Side-chain changes in a nanobody directed at acyl carrier protein

The target was an acyl carrier protein from the Terrabacteria group. The site was a largely helical surface with adjoining loops, where hydrophobic side chains lay among acidic and polar ones.

Target sequence: MDYALAIKSFLEDRFLVTFDEYITEDTDLFKAGVIESKGYLNILKFLQEDLDIEMTDEDLFLNVFVSLSSIIDFIEAKKVNS

Starting nanobody (VHH) sequence: EVQLVESGGGLVQPGGSLTLSCAASGFTFSSWGLAWYRQAPGKKRELVAGINFIGFTGYMDSVKGRFTISRDNAKNSVYLQMNSLRAEDTAVYYCARKQSYRGTSSEDNLSWGQGTLVTVSS

This is the structural model for those sequences.
């Protein structure tokens, strides 16, 4: 599965964002106002339920998935360590 | 530079209470999740309680109902209220944050404070 494409499409569809030269993969989507705080729970649900990414309690509390790139890095680190 | 400074540890009798504090500096405090870990003698460091950047909290089963984590973004501080303390709560308690937004939350990717010792005499 292409996890990078899956999470990008999810963010674009769910939060009505288009990644481009202005909203990049490194843009902090919460600071930019693209995603409100409740949207964070939607991201966690997608990772766990749709992508089957194992989430530890540490991941739930310490990770801050503020950008597309931070989410992709997290997924890649989980796949390397699994 | 990220700095986390724990305080509030000490000697307490079973059933007693302590409040631990973690003073943070060197980063935008309100943008990060924080957690309390503990390490008892001869044991692995373990997550006790966490609070994410939007304020959701969680606890390990053995402390649930006895410990309360909270944060005060105006004071750049995280607290752990520990009630009904037991001998098994004896440990060095650490405050932690991820080193960066990237990667997993493995111990190697965390920034740690110096720790504060809690001793519950049985």
């Amino acid at each position: 599965m292409d996890y990078a494409l899956a999470i990008k499409s999810f963010l674009e569809d769910r939060f009505l964002v288009t990644f481009d030269e202005y909203i990049t993969e490194d843009t902090d989507l919460f600071k930019a106002g693209v995603i409100e705080s409740k949207g964070y729970l939607n991201i966690l649900k997608f990772l766990q339920e749709d992508l089957d990414i194992e989430m530890t309690d540490e991941d739930l509390f310490l990770n801050v998935f503020v950008s597309l790139s931070s989410i992709i890095d997290f997924i890649e680190a989980k796949k390397v360590n699994s | 530079e990220v700095q986390l400074v724990e305080s509030g540890g000490g000697l307490v009798q079973p059933g007693g209470s302590l409040t631990l504090s973690c003073a943070a500096s060197g980063f935008t405090f309100s943008s990060w999740g924080l957690a309390w870990y503990r390490q008892a003698p001869g044991k692995k460091r373990e997550l006790v309680a966490g609070i994410n950047f939007i304020g959701f909290t969680g606890y390990m089963d053995s402390v649930k109902g006895r410990f309360t984590i909270s944060r005060d973004n105006a004071k750049n501080s995280v607290y752990l209220q520990m009630n009904s303390l037991r001998a098994e709560d004896t440990a060095v308690y650490y405050c932690a944050r991820k080193q960066s937004y990237r990667g997993t939350s493995s111990e190697d990717n965390l920034s740690w404070g110096q720790g504060t010792l809690v001793t519950v005499s049985s």

All structures and outcomes here came from computational prediction, not from measurement. Residues were numbered sequentially along each chain, without an antibody numbering scheme.

1. F56L changed the binder's Phe56 in CDR2, which lay against target Leu41. With this change, predicted affinity held about steady. Leu56 only grazed target Phe61, suggesting that the Leu41 contact mattered little in this setting. The starting design was retained.

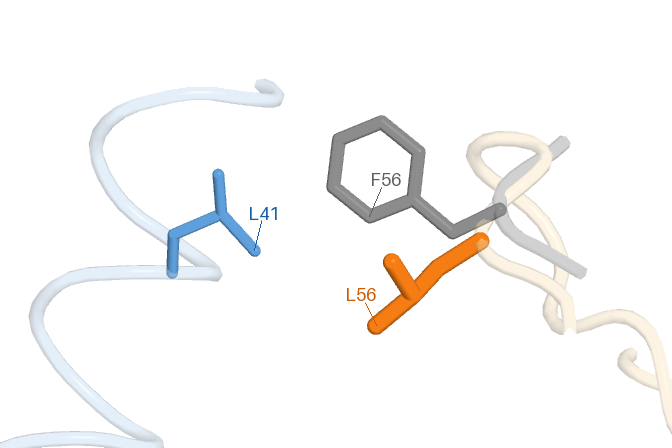
F56L beside target Leu41, with the old side chain in gray, the new one in orange and the target residue in blue. Each close-up shows one of several predicted models, with close polar atoms joined by dashes; the discussion ignores those that don't recur across predictions.

2. F53M/G58I changed two CDR2 residues: Phe53, which contacted target Phe30, Tyr40 and Val64, and Gly58, which grazed target Phe61. The variant performed far worse in the prediction than the starting design. It could not be placed reliably on the target; lost aromatic packing, added bulk at binder position 58, or both may have been responsible.

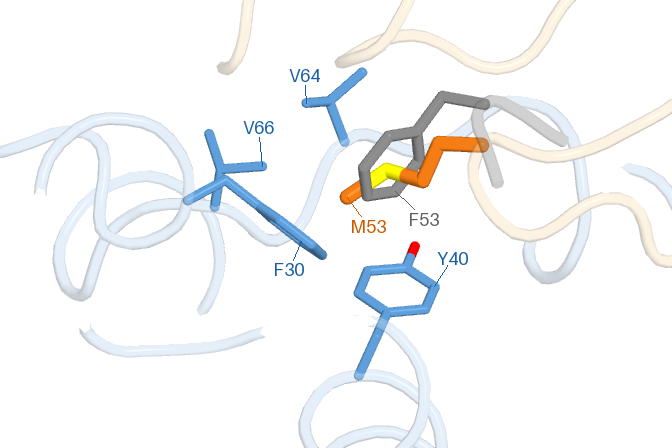
F53M with target Phe30, Tyr40, Val64 and Val66.

3. N52A/Y101W changed CDR2 Asn52, which rested on target Phe61, and CDR3 Tyr101, which met target Val64 and Val66. Versus the starting design, this variant was predicted to be the stronger binder, and both changes were carried forward. Ala52 only brushed target Leu60 and Phe61, while Trp101 reached target Ser69 and Ser70. Binder Leu47, Ile54 and Phe56 gained contacts with target Phe61, Phe30 and Leu44, respectively. A smaller residue may have let CDR2 settle closer, although neither change was tested alone.

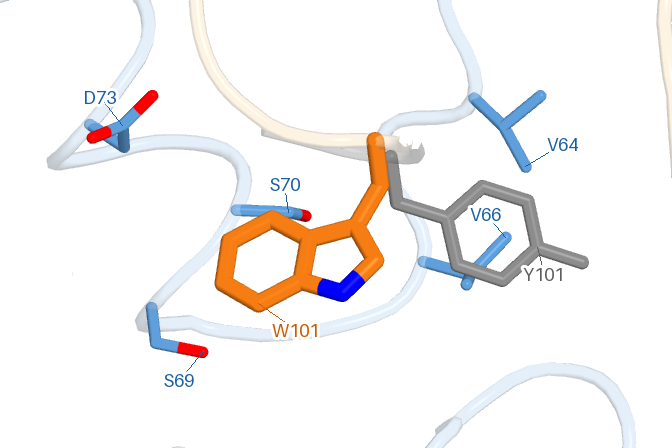
Y101W with target Val64, Val66, Ser69, Ser70 and Asp73.

4. G33T/K98V changed CDR1 Gly33, in marginal contact with target Phe61, Leu62 and Val64, and CDR3 Lys98, which lay against target Leu62 and Asn63 and hydrogen-bonded to the latter. With these changes, predicted affinity fell sharply. No reliable complex emerged, perhaps because β-branched side chains fitted poorly at one or both positions.

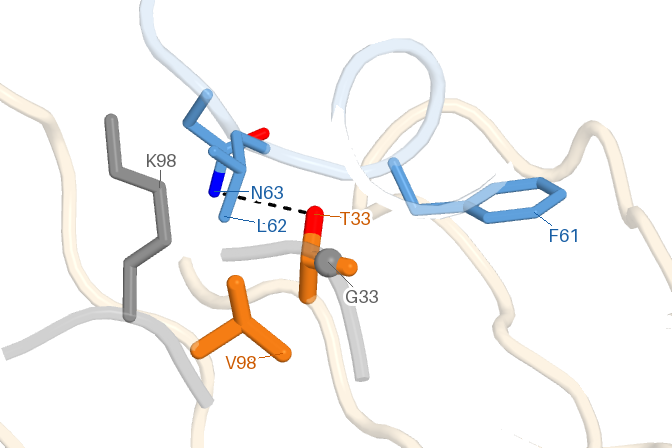
K98V and G33T with target Phe61, Leu62 and Asn63.

5. K98I/S105A changed the same lysine together with CDR3 Ser105, which touched target Glu58 and Leu62 and hydrogen-bonded to target Asp59, Asn63 and the Glu58 backbone. The variant was predicted to perform far worse than the best design so far. Its placement was uncertain, so contacts could not show which change was responsible.

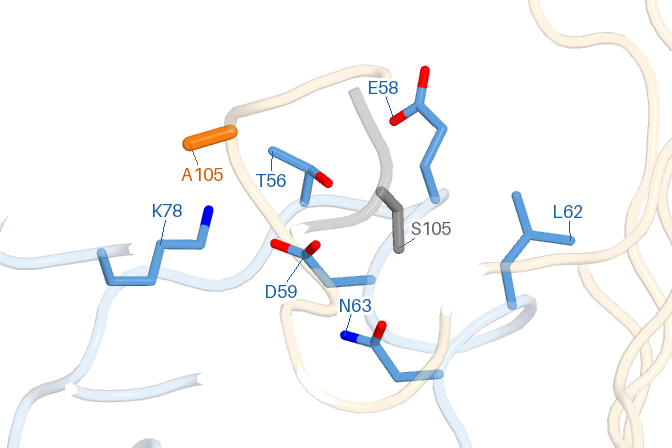
S105A, laid onto the earlier design's pose, with target Glu58, Asp59, Leu62 and Asn63.

6. G33P/R102L changed binder Gly33, near target Phe61, Leu62 and Val64, and CDR3 Arg102, which formed a salt bridge with target Asp73. Versus the best design so far, the variant was modelled as much the weaker binder. No dependable binding mode was found. Proline may have distorted CDR1, and leucine could not pair with the aspartate's charge.

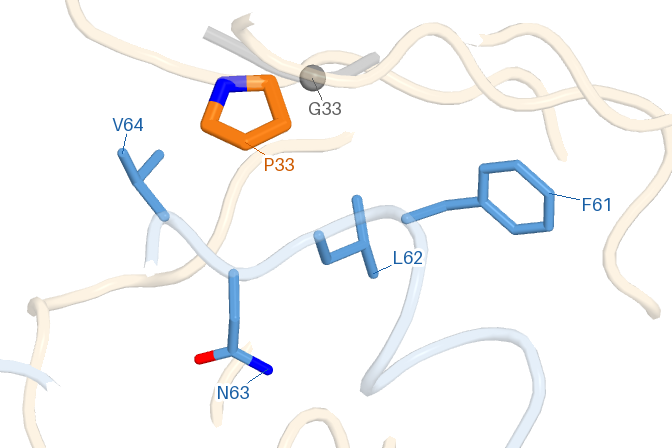
G33P with target Phe61, Leu62, Asn63 and Val64.

7. S105A alone removed the hydroxyl of binder Ser105, the residue hydrogen-bonded to target Glu58, Asp59 and Asn63. With this change, predicted affinity rose greatly, and it was carried forward. Ala105 nestled against target Glu58, Asp59 and Leu62, and its backbone hydrogen-bonded to Asp59 and Asn63. Target Asn63 gained a hydrogen bond from the backbone of binder Gly103 and lost the one from Lys98. The small methyl group probably let CDR3 seat its backbone more favorably. By inference, K98I was the damaging change in variant 5.

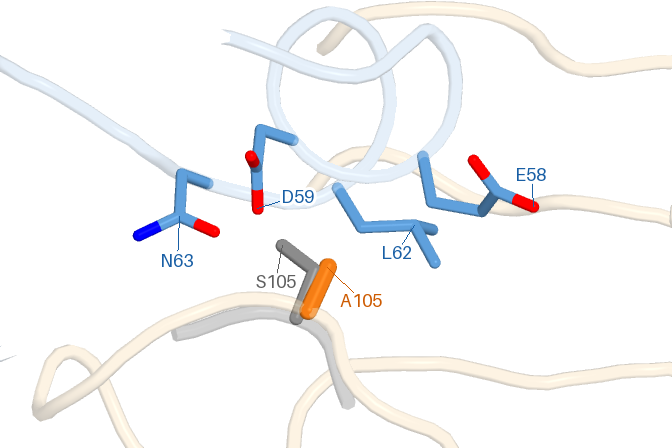
S105A with target Glu58, Asp59, Leu62 and Asn63.

8. I54L/F56L changed CDR2 Ile54, which contacted target Phe30, Ser37, Tyr40 and Leu41, and Phe56, which now met target Leu41, Leu44, Leu60 and Phe61. The variant's computed performance was far below that of the best design so far. Leu54 lost target Leu41, Leu56 made only glancing contacts, and CDR3 lost its backbone hydrogen bonds to target Asn63. Because F56L had been neutral in variant 1, either I54L was costly or the ring had become more important as its contacts grew.

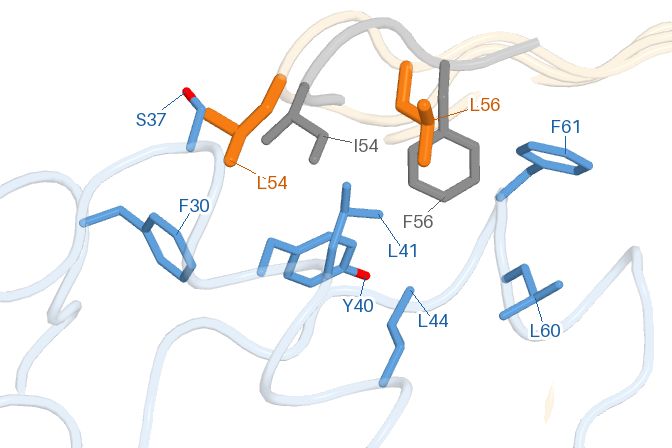
I54L and F56L with target Phe30, Tyr40, Leu41, Leu44 and Phe61.

9. A35Y/G58W changed CDR1 Ala35, which sat against target Leu62, and binder Gly58, beside target Phe61. Versus the best design so far, the variant was expected to bind far more weakly. It had no trustworthy pose, plausibly because one or both rings needed more room than the interface offered.

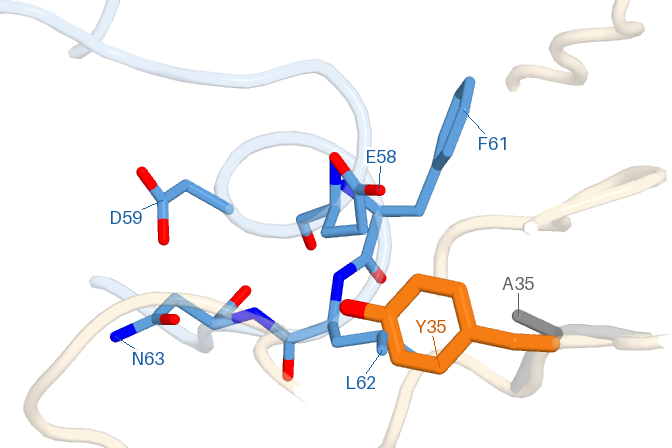
A35Y, laid onto the earlier design's pose, with target Phe61, Leu62 and Asn63.

10. R102Y changed binder Arg102, which at this stage touched target Asp73 without a salt bridge. With tyrosine there, predicted affinity rose, and the change was carried forward. Tyr102 lay across target Ser69, Ser70 and Asp73 and hydrogen-bonded to Ser69. Binder Trp32 gained contact with target Val64, and binder Trp101 with target Asp28 and Val66. A flat ring bearing a hydroxyl apparently suited this polar helix surface better than a flexible cation.

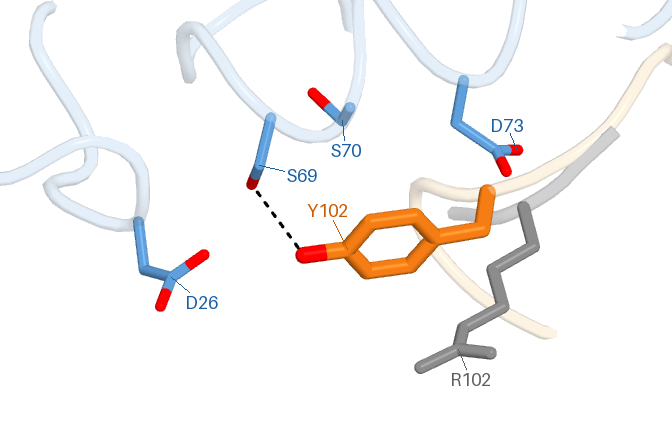
R102Y with target Asp26, Ser69, Ser70 and Asp73.

11. G58P/W101P changed binder Gly58, next to target Phe61, and Trp101, which covered target Asp28, Val64, Val66, Ser67 and Ser70. In the prediction, the variant performed far worse than the best design so far. Pro58 pressed on target Phe61, Pro101 kept only target Val64, and binder Tyr37, Phe56 and Gly103 each lost an interaction. Both the missing indole and the constrained backbones could have contributed.

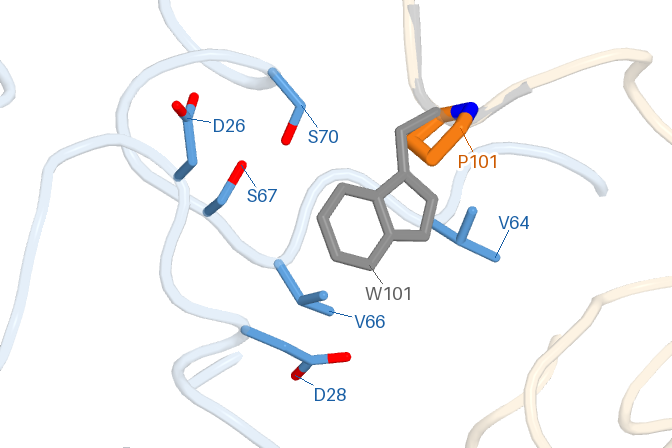
W101P with target Asp28, Val64, Val66, Ser67 and Ser70.

12. G58Y/K98P changed binder Gly58, which skimmed target Phe61, and Lys98, which still leaned on target Leu62 and Asn63. Versus the best design so far, this was predicted to be a much weaker binder. Its position on the target was unresolved; crowding by tyrosine and distortion of CDR3 by proline were both possible causes.

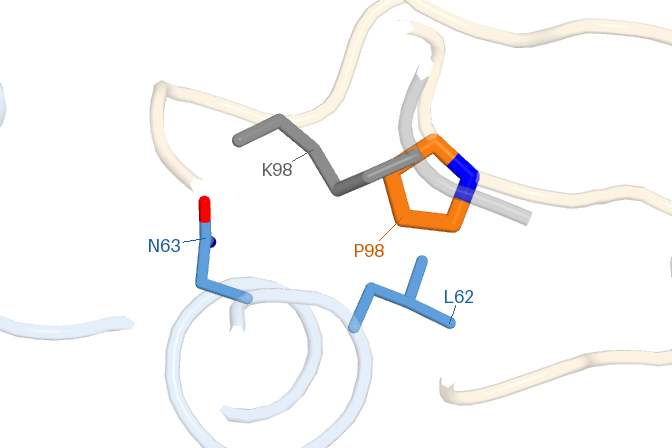
K98P with target Leu62 and Asn63.

13. A52I/F56M changed binder Ala52, lightly touching target Leu60 and Phe61, and Phe56, which contacted those residues as well as target Leu41 and Leu44. With this pair, computed affinity dropped steeply. Ile52 met target Phe61 while binder Leu47 lost it, and Met56 retained only target Leu41. Extra bulk may have displaced CDR2, and methionine seemed unable to cover the patch as the ring had.

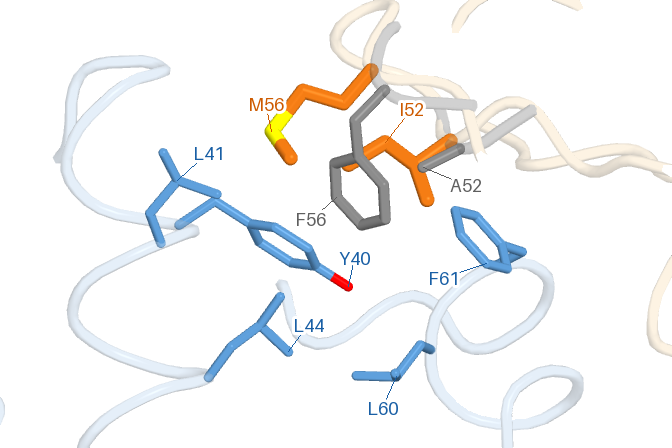
F56M and A52I with target Tyr40, Leu41, Leu44, Leu60 and Phe61.

14. T104S removed a methyl group from CDR3 Thr104, which touched target Phe74 and Lys78. The variant was predicted to perform worse than the best design so far. Ser104 kept only target Phe74, and binder Tyr102 lost its packing against target Ser69. The methyl probably supplied useful nonpolar contact and steadied the loop.

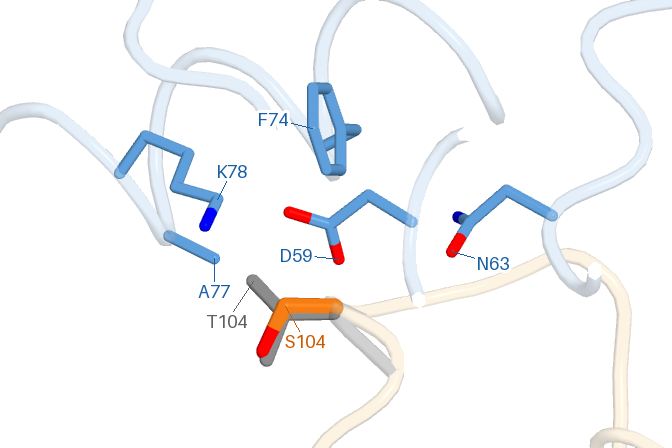
T104S with target Phe74, Ala77 and Lys78.

15. A35R/Y102A changed binder Ala35, against target Leu62, and Tyr102, against target Ser69, Ser70 and Asp73. Versus the best design so far, the variant was computed to be by far the weaker binder. No convincing complex was obtained. Arginine would have brought bulk and charge to a hydrophobic contact while alanine removed the ring's interactions, and either could have mattered.

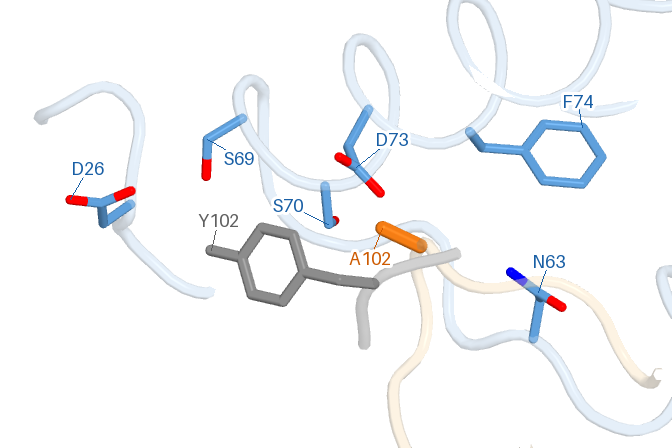
Y102A, laid onto the earlier design's pose, with target Ser69, Ser70 and Asp73.

16. S31E/G58R changed CDR1 Ser31, which grazed target Lys31 and Val64, and binder Gly58, near target Phe61. With both changes, predicted affinity fell greatly. Glu31 formed a salt bridge with target Lys31 and Arg58 lay on target Phe61, but binder Tyr37, Leu47 and Trp101 lost target Leu62, Asp57 and Ser67, respectively. The new charge pair apparently did not offset these losses.

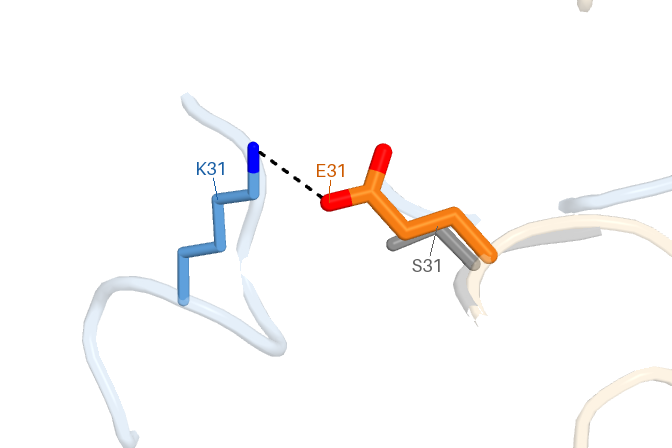
S31E with target Lys31.

17. A52L/Y102R changed binder Ala52, close to target Leu60 and Phe61, and Tyr102, which spanned target Ser69, Ser70 and Asp73. The modelled variant performed far worse than the best design so far. Arg102 formed a salt bridge with target Asp73 but made no hydrogen bond to Ser69. Leu52 contacted target Phe61, which binder Leu47 lost, and binder Phe56 lost target Leu44 and Leu60. Crowding in CDR2 probably added to the cost of reversing variant 10.

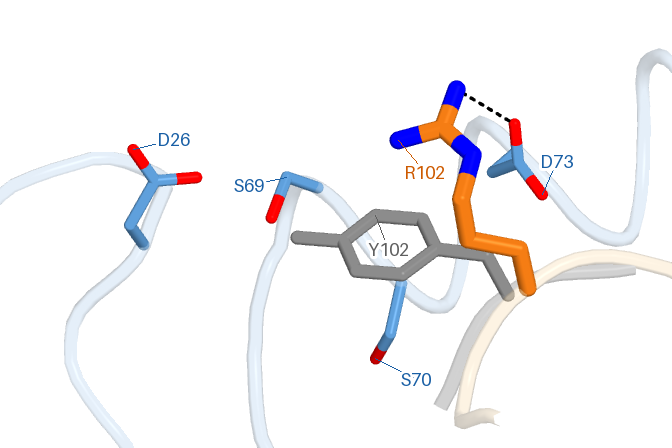
Y102R with target Asp26, Ser69, Ser70 and Asp73.

18. G58F alone changed binder Gly58, which scarcely reached target Phe61. Versus the best design so far, the variant was predicted to be much the weaker binder. Phe58 contacted target Asp57 and Phe61, and binder Ala52 also met Phe61. However, framework Tyr37 and Leu47 lost target Leu62 and Asp57, respectively, and binder Ala105 lost its backbone hydrogen bond to target Asn63. The ring probably acted as a wedge, consistent with the poor showing of every variant that replaced this glycine.

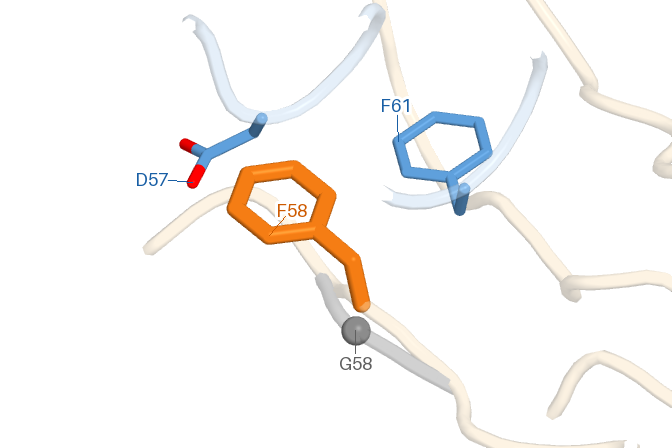
G58F with target Asp57 and Phe61.

The best design overall was variant 10, which carried N52A/Y101W/R102Y/S105A and ranked far above the starting design, with a confidently predicted interface.

Final sequence: EVQLVESGGGLVQPGGSLTLSCAASGFTFSSWGLAWYRQAPGKKRELVAGIAFIGFTGYMDSVKGRFTISRDNAKNSVYLQMNSLRAEDTAVYYCARKQSWYGTASEDNLSWGQGTLVTVSS

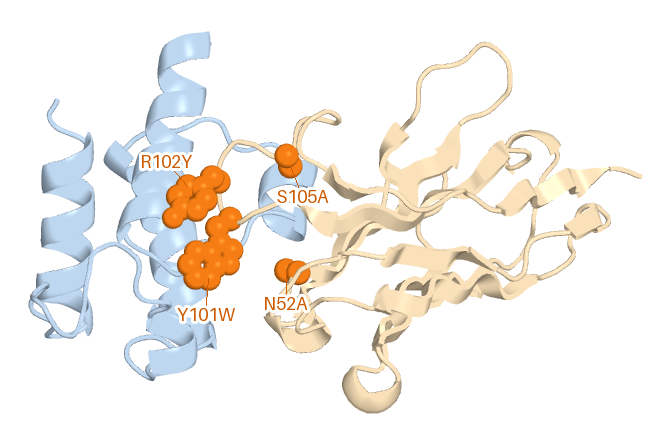
The whole final complex, with the target in pale blue, the binder in pale orange and the side chains that differ from the start as orange spheres.

The predictions favored a binder that covered the target's hydrophobic patch (Phe30, Tyr40, Leu41, Leu44, Leu60 and Phe61) with large nonpolar side chains, here Phe53, Ile54 and Phe56, supported by framework Leu47. Binder Ala35, Tyr37, Lys98 and Leu110 surrounded target Leu62. In CDR3, they favored a broad aromatic at 101 over target Val64 and Val66, tyrosine at 102 against target Ser69, threonine at 104 beside target Phe74 and Lys78, and alanine at 105, with the loop's backbone hydrogen-bonding to target Asp59, Asn63 and Asp73.

Near target Phe61, they favored small binder residues: glycine at 58 and, on the evidence of paired changes only, alanine at 52 and glycine at 33. Bulk at binder position 58 was the clearest thing to avoid, while enlarging Ala35, replacing Lys98 and introducing proline were disfavored in the combinations tried. A new contact or salt bridge brought no predicted gain when the surrounding packing was lost with it.